Client: One target arginine stands out at this site: the starting nanobody meets both its charged side chain and its backbone. The target is a 3D domain-containing protein.

Target sequence: MHQGKLIRHKVSGRTATVVRGPYTYRFMEAQDYEMEAHGMGEYAGVYGSAVDIVWMDSGIKQRIKQHQYGFEVIS

Starting nanobody: QVQLVESGGGSVQAGGSLRLSCVASGDTLSLNILGWFRQAPGKEREGVAALNRILRRTYYADSVKGRFTVSLDNAKNTVYLQMNSLKPEDTALYYCAASTDLSSIKLRRSRVNYWGQGTQVTVSA

Folding the sequences together gives this model.
Amino acid sequence: MHQGKLIRHKVSGRTATVVRGPYTYRFMEAQDYEMEAHGMGEYAGVYGSAVDIVWMDSGIKQRIKQHQYGFEVIS
Amino acid sequence: QVQLVESGGGSVQAGGSLRLSCVASGDTLSLNILGWFRQAPGKEREGVAALNRILRRTYYADSVKGRFTVSLDNAKNTVYLQMNSLKPEDTALYYCAASTDLSSIKLRRSRVNYWGQGTQVTVSA
Repeated sequence: MHQGKLIRHKVSGRTATVVRGPYTYRFMEAQDYEMEAHGMGEYAGVYGSAVDIVWMDSGIKQRIKQHQYGFEVIS
Repeated sequence: QVQLVESGGGSVQAGGSLRLSCVASGDTLSLNILGWFRQAPGKEREGVAALNRILRRTYYADSVKGRFTVSLDNAKNTVYLQMNSLKPEDTALYYCAASTDLSSIKLRRSRVNYWGQGTQVTVSA
């Protein structure tokens, strides 16, 4: 995925446009936030490629992984 | 970082209604699952209702189905909990919760990244 692509979420059939990216982003989960709070933030999170999307049916903007499971490029 | 601020709690008689609001600020693009937990005195915090933004699905605890509705106003970054037909058993501290997990369907306590401070709901007989 990269800026300008049209994508579809396979399960829902919903479509979106990629409006930004790919870019490097630190993805964090609940345990990573706990590590950061206890001064172990250098070990927290996983760097990966992200994109920002806008859902066609709502106009809502959201960040996902560049290769987020369950999406396909349709443009 | 995301900050969650709840409001709308209060006291109401059994059978009444309340609407809770939770305003999210900061890096709200990262959020996928938003919802509500509650904790009554002497009990563990339990999931009440959640909304998955990717799936566009809502999920409810069995004890609140048909009475509570979770919704999202994207323009205001606000998640709501409409509570109808309230019972004394619904008395608890209600917490807004948010997860960045893109793979989960439901909002599990262990996957919550951000918690609000809580708003008290008291339902008298």

What surrounds that arginine?

Consultant: It is Arg63, on a strand, numbering each chain sequentially rather than by an antibody scheme. In the binder's CDR1, Asp27 forms a salt bridge with it and Leu29 pairs with its backbone. CDR2 lies against the target's His9, Arg14 and Trp55, while CDR3 reaches Ile64, Gln68 and the helical Tyr33. All structures here are models, and all binding outcomes are predicted from them, not measured. Each step is compared with the template, the best design so far.

Client: What does Ser30Gly do in CDR1?

Consultant: The predicted effect is neutral, so the template stays. Serine only grazes the target's Tyr25 and Arg63, and glycine just brushes Arg63. The binder's Thr100 also loses a hydrogen bond to the backbone of target Met28, at no evident cost. Serine seems to contribute little here.

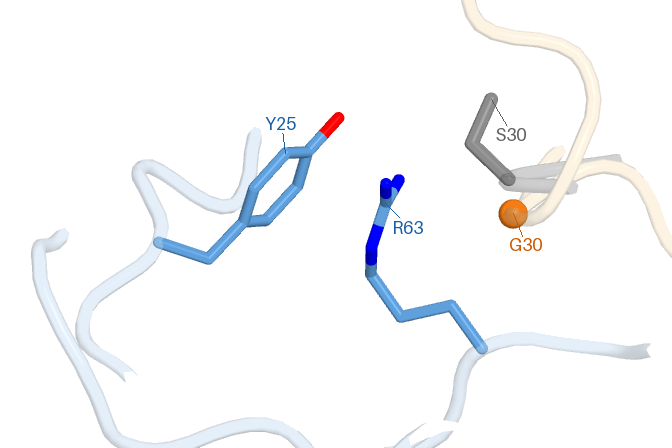
Ser30Gly beside target Tyr25 and Arg63, with the old side chain in gray, the new in orange and target residues in blue. In every panel, a dashed line is a polar contact in that particular model; the text follows the consensus of the predictions, so the two can differ.

Client: And Lys106Leu, in CDR3?

Consultant: Binding is expected to stay about the same, and the mutation is left out. Neither residue makes lasting contact with the target, which probably explains why trading a charge for a hydrocarbon goes unnoticed.

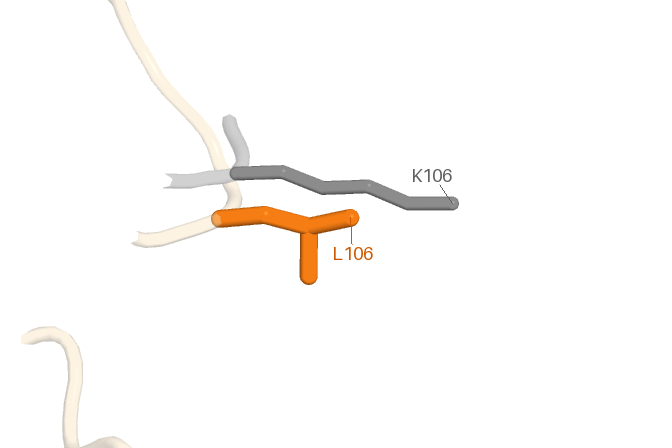
Lys106Leu, with no target residue near enough to draw.

Client: What about Asn32Tyr in CDR1?

Consultant: This is computed to be favorable, and it becomes the template. Asparagine hydrogen-bonds to the target's Gln62, whereas tyrosine bonds to the backbone of Arg63. Other binder residues gain too: Leu29 rests against Gln62, Ser30 hydrogen-bonds to Arg63, and Leu55 meets Val11. The longer side chain may help seat the loops along the target's strands.

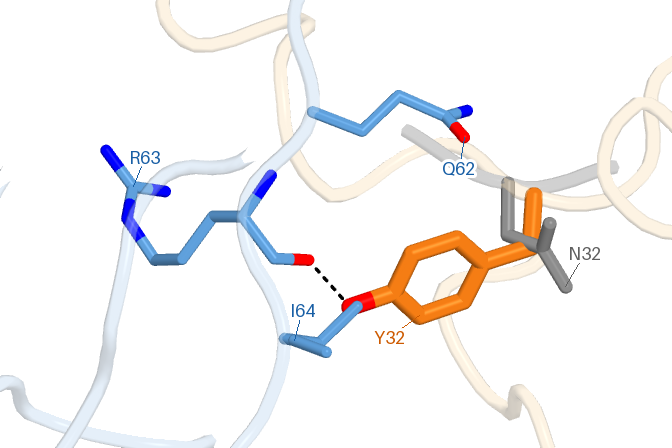
Asn32Tyr with target Gln62, Arg63 and Ile64.

Client: How does Leu29Asp fare, in the same loop?

Consultant: It is computed to make no real difference, so leucine stays. Leucine lies along the target's Lys61, Gln62 and Arg63. Aspartate keeps the backbone hydrogen bond to Arg63 and still touches Lys61 and Gln62, but trades packing against Arg63 for a salt bridge with Lys61. The gain and loss may roughly cancel.

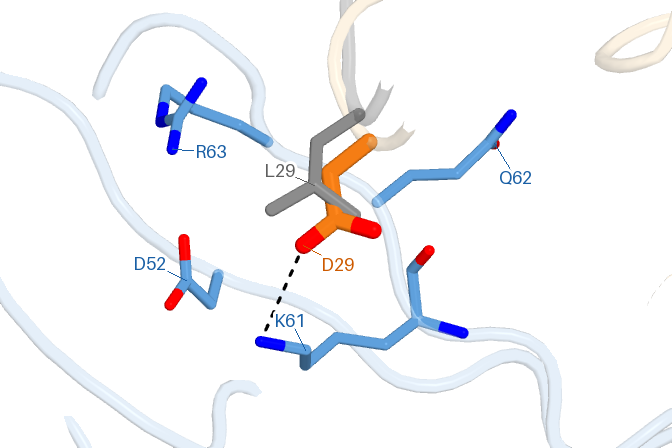
Leu29Asp with target Asp52, Lys61, Gln62 and Arg63.

Client: What happens with Tyr32Arg?

Consultant: The predicted effect is strongly negative, and Tyr32 is retained. Tyrosine hydrogen-bonds to the target's Arg63 backbone, but with arginine the complex cannot be modeled reliably. A flexible positive side chain may sit poorly by a strand already carrying Lys61 and Arg63, though there are no dependable contacts to confirm that.

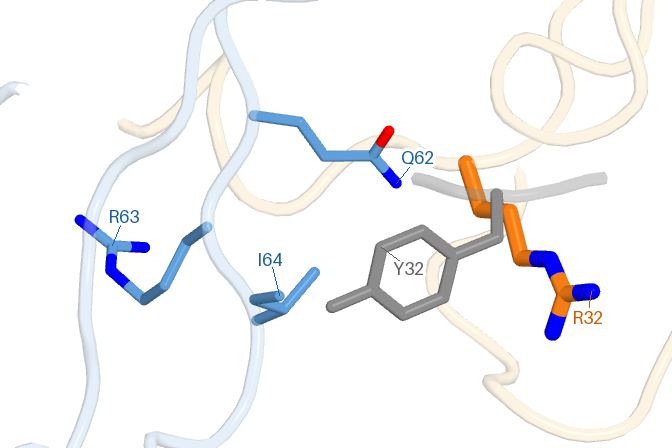
Tyr32Arg with target Gln62, Arg63 and Ile64.

Client: And Ser30Met?

Consultant: That design is expected to be a much stronger binder, and it takes over as the template. Serine's hydrogen bond to the target's Arg63 gives way to methionine's packing against Tyr25, Phe27 and Arg63. A long, flexible, nonpolar side chain suits aromatic rings and the hydrocarbon stem of an arginine. It likely covers a surface that serine and glycine are too short to use.

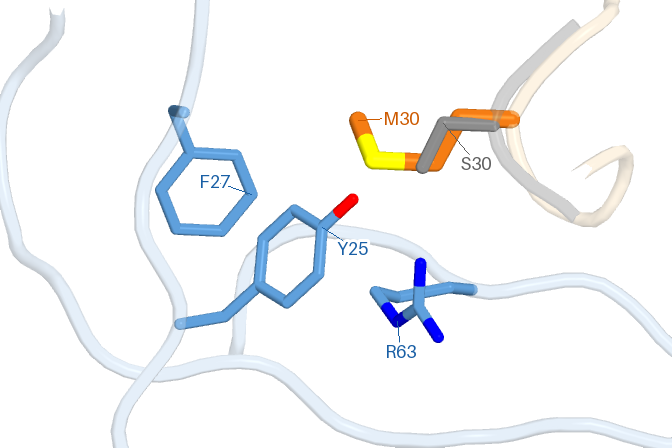
Ser30Met with target Tyr25, Phe27 and Arg63.

Client: What does Tyr32Leu do?

Consultant: It is computed to be highly unfavorable, so the template is unchanged. In this template, tyrosine lies against the target's Gln62 and Ile64 as well as bonding to the Arg63 backbone. Leucine yields no trustworthy binding arrangement. It lacks both the flat ring and the hydroxyl, which suggests that hydrophobicity alone is insufficient.

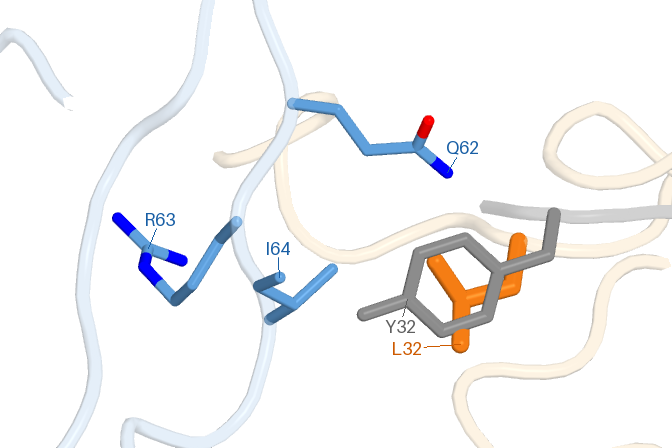
Tyr32Leu with target Gln62, Arg63 and Ile64.

Client: Moving to CDR2, what about Arg56Val?

Consultant: The predicted effect is negligible, and arginine stays. It forms a salt bridge with the target's Asp57 and leans on Arg14, which puts like charges close together. Valine keeps the contact with Arg14 while removing both the attraction and the repulsion, which plausibly offset each other.

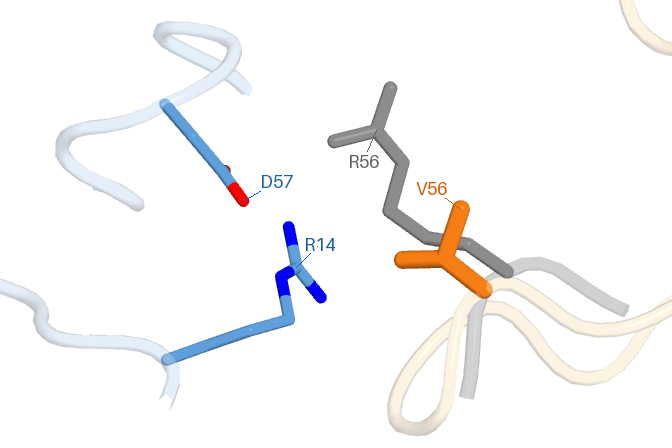
Arg56Val with target Arg14 and Asp57.

Client: How does Tyr32Trp compare?

Consultant: Expect a far weaker binder; tyrosine is kept. The model no longer settles on a credible complex, so nothing dependable replaces tyrosine's contacts with the target's Gln62, Ile64 and Arg63 backbone. Tryptophan is aromatic too, but it is bulkier and places its hydrogen-bond donor differently. With arginine and leucine, this points to a need for a particular shape and polar tip.

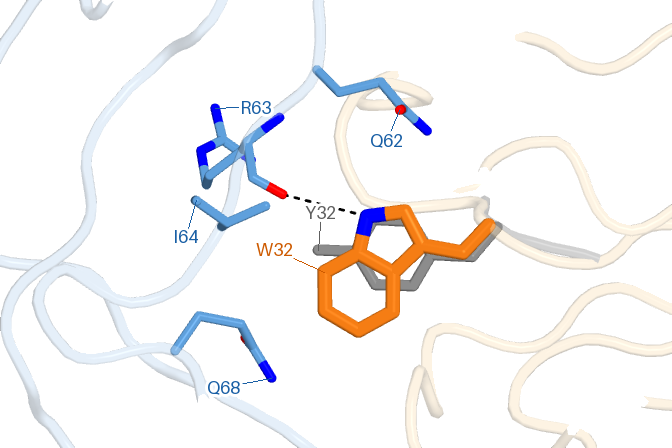
Tyr32Trp with target Gln62, Arg63, Ile64 and Gln68.

Client: And Arg56Gly?

Consultant: The predicted effect is negative, so it is not adopted. Glycine loses the salt bridge to the target's Asp57 and hardly reaches Arg14. Valine gives up that bridge without penalty, so the likelier causes are lost packing against Arg14 or a more flexible loop.

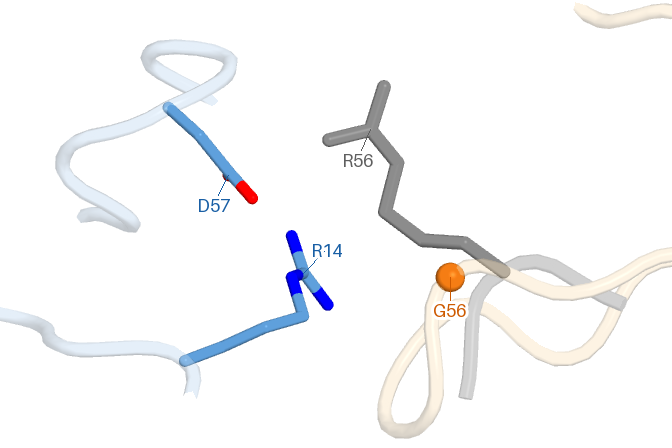
Arg56Gly with target Arg14 and Asp57.

Client: What comes of Leu31Thr, in CDR1?

Consultant: It is expected to bind about as well as the template, which stands. Leucine only skims the target's Gln62, and threonine has no persistent contact. Although its neighbors are engaged, this side chain appears to add little to the interface.

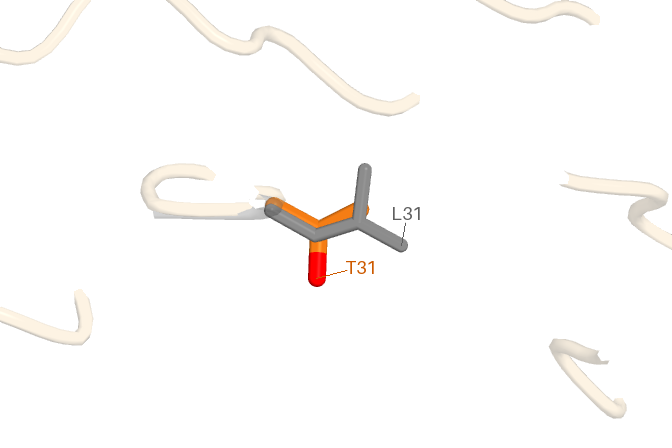
Leu31Thr, with no target residue close enough to show.

Client: What about Arg53Ile, in CDR2?

Consultant: This is computed to be neutral and is not carried forward. Both residues hydrogen-bond to the target's Arg14 through their backbone, and isoleucine adds contact with Ile60. Elsewhere, binder Arg56 settles against Asp57, and binder Thr100 replaces Tyr114 as a hydrogen-bond partner of the target's Tyr33. These changes bring no net predicted gain.

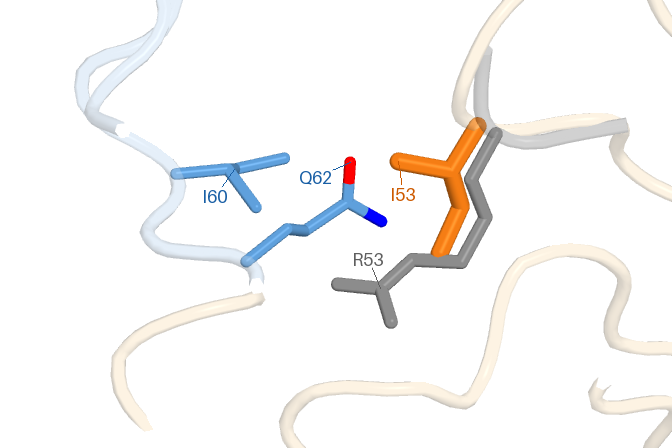
Arg53Ile with target Ile60 and Gln62.

Client: And Leu102Phe, in CDR3?

Consultant: The result is expected to be a weaker binder, so leucine remains. Leucine nestles against the target's Gln68 and Phe71, and phenylalanine touches those plus Ile64. The added contact does not explain the decline; perhaps the rigid ring fits this patch less comfortably.

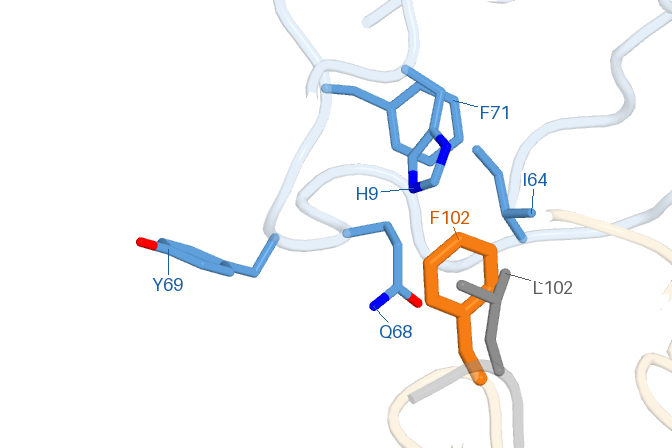
Leu102Phe with target His9, Ile64, Gln68, Tyr69 and Phe71.

Client: What does Leu31Pro do?

Consultant: Its predicted effect is sharply negative, and it is dropped. Leucine's contact with the target's Gln62 is marginal, yet proline leaves the docking uncertain. Since threonine is tolerated, the backbone is the probable cause. Proline restricts its angles and removes an amide hydrogen, which could distort CDR1 between Met30 and Tyr32.

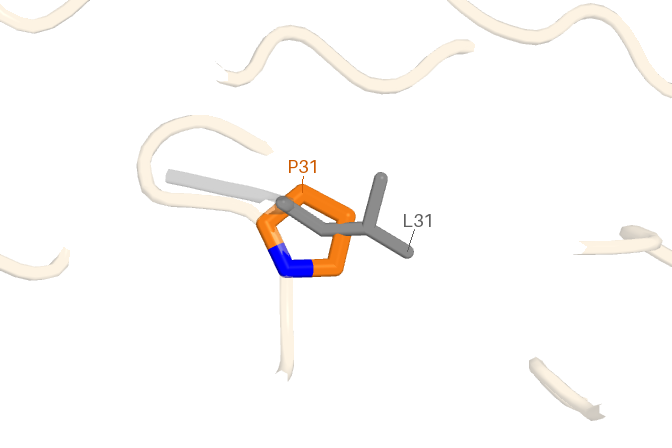
Leu31Pro, with no target residue within drawing range.

Client: How about Ile54Phe, in CDR2?

Consultant: It is computed to be very unfavorable, and isoleucine stays. Isoleucine sits against the target's His9 and Trp55, with a backbone hydrogen bond to Arg14. Phenylalanine keeps all that and also reaches Gln62, Ile64 and Phe71. The contacts alone do not account for the loss, but the ring may crowd a space suited to a smaller, branched side chain.

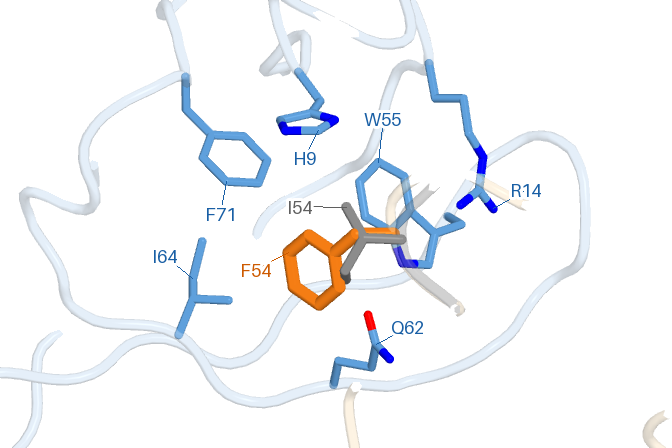
Ile54Phe with target His9, Arg14, Trp55, Gln62, Ile64 and Phe71.

Client: And Arg53Leu?

Consultant: The predicted effect is positive, making this the new template. The backbone hydrogen bond to the target's Arg14 persists. Binder Gln1 gains contact with Glu36 and binder Arg56 with Asp57, while Tyr114 loses its hydrogen bond to target Tyr33. Leucine itself shows no new contact, so the reason is unclear. Isoleucine removes the same charge without benefit, hinting that shape matters.

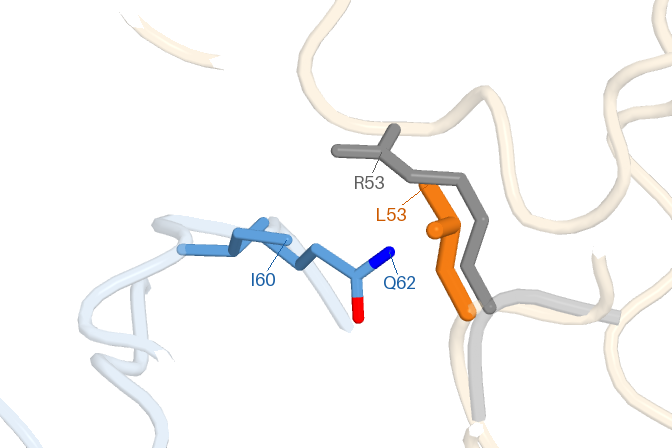
Arg53Leu with target Ile60 and Gln62.

Client: What happens with Arg56Asn?

Consultant: Predicted binding is essentially unchanged, so the template holds. Asparagine still rests on the target's Arg14, without the charge repulsion, but gives up Ser58 and Asp57, salt bridge included. Binder Tyr114 regains its bond to Tyr33, and Gln1 loses its packing against Glu36. As with valine, a side chain that reaches Arg14 seems enough.

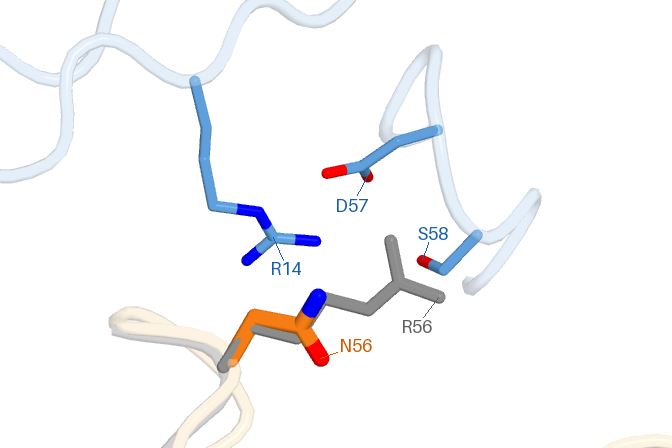
Arg56Asn with target Arg14, Asp57 and Ser58.

Client: What about Leu102Asn?

Consultant: That is computed to be unfavorable, and leucine is kept. Here leucine fits against the target's Ile64, Gln68 and Phe71, while asparagine offers only a hydrogen bond to Gln68. Binder Leu31 gains a backbone bond to Gln62, but Tyr32 loses contact with Ile64. The polar gains apparently fail to repay the lost nonpolar packing.

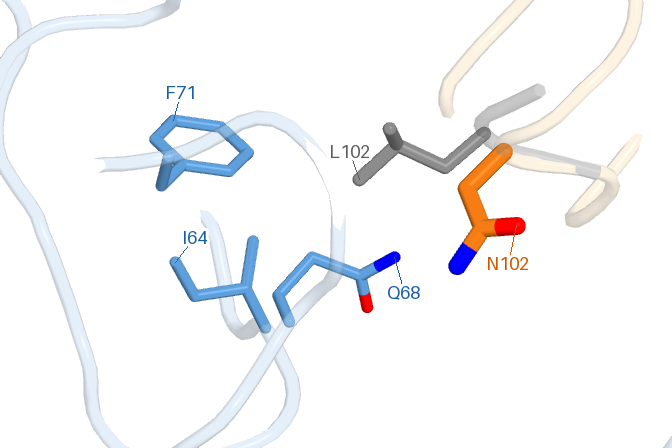
Leu102Asn with target Ile64, Gln68 and Phe71.

Client: And Leu29Asp on the present template?

Consultant: It is expected to give a weaker binder, so Leu29 stays. Aspartate again forms a salt bridge with the target's Lys61, touches Gln62 and keeps the Arg63 backbone bond, but it loses leucine's packing against both Lys61 and Arg63. Binder Tyr114 recovers its bond to Tyr33, and Gln1 slips from Glu36. The same mutation is neutral before Met30 and Leu53 are present, so its cost seems to depend on the surrounding design.

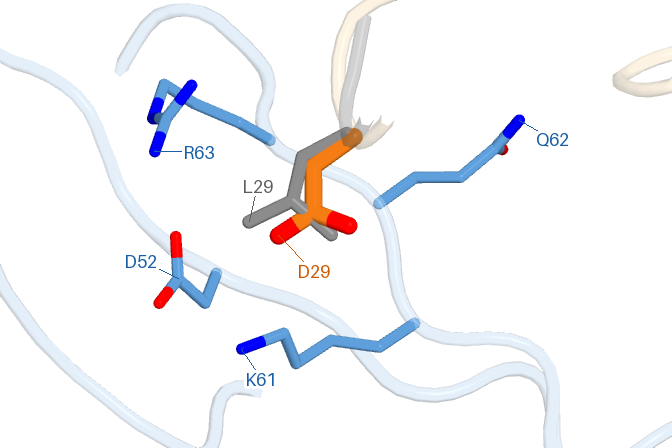
Leu29Asp with target Asp52, Lys61, Gln62 and Arg63.

Client: Which design comes out best overall?

Consultant: The one carrying Ser30Met, Asn32Tyr and Arg53Leu. It is expected to be a much stronger binder than the start, and its interface is modeled with confidence.

Final nanobody: QVQLVESGGGSVQAGGSLRLSCVASGDTLMLYILGWFRQAPGKEREGVAALNLILRRTYYADSVKGRFTVSLDNAKNTVYLQMNSLKPEDTALYYCAASTDLSSIKLRRSRVNYWGQGTQVTVSA

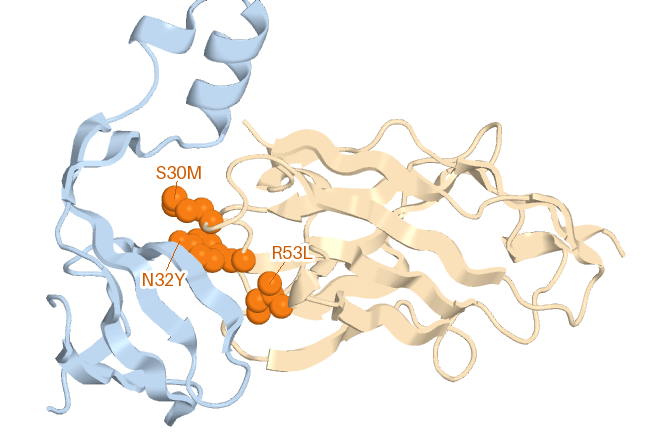
The whole final complex, with the target pale blue, the binder pale orange and side chains that differ from the start as orange spheres.

Client: So what does this target want from a binder?

Consultant: The predictions favor a CDR1 fitted closely to the target strand from Lys61 to Ile64. That means leucine at binder position 29, methionine at 30 to cover the target's Tyr25 and Phe27, and tyrosine at 32 to combine packing with a bond to the Arg63 backbone. Binder Asp27 keeps its salt bridge to Arg63, though no step tests it.

Beyond CDR1, they favor medium-sized aliphatic residues: leucine at 53, isoleucine at 54 against the target's His9 and Trp55, and leucine at 102 against Ile64, Gln68 and Phe71. Position 56 seems to need a side chain that reaches the target's Arg14, charged or not. Positions 31 and 106 tolerate threonine and leucine, respectively.

They disfavor arginine, leucine or tryptophan at 32, proline at 31, glycine at 56, and phenylalanine at 54 or 102. Replacing leucine with aspartate at 29 or asparagine at 102 is neutral at best. In these models, a well-fitting side chain counts for more than extra bulk or an added salt bridge.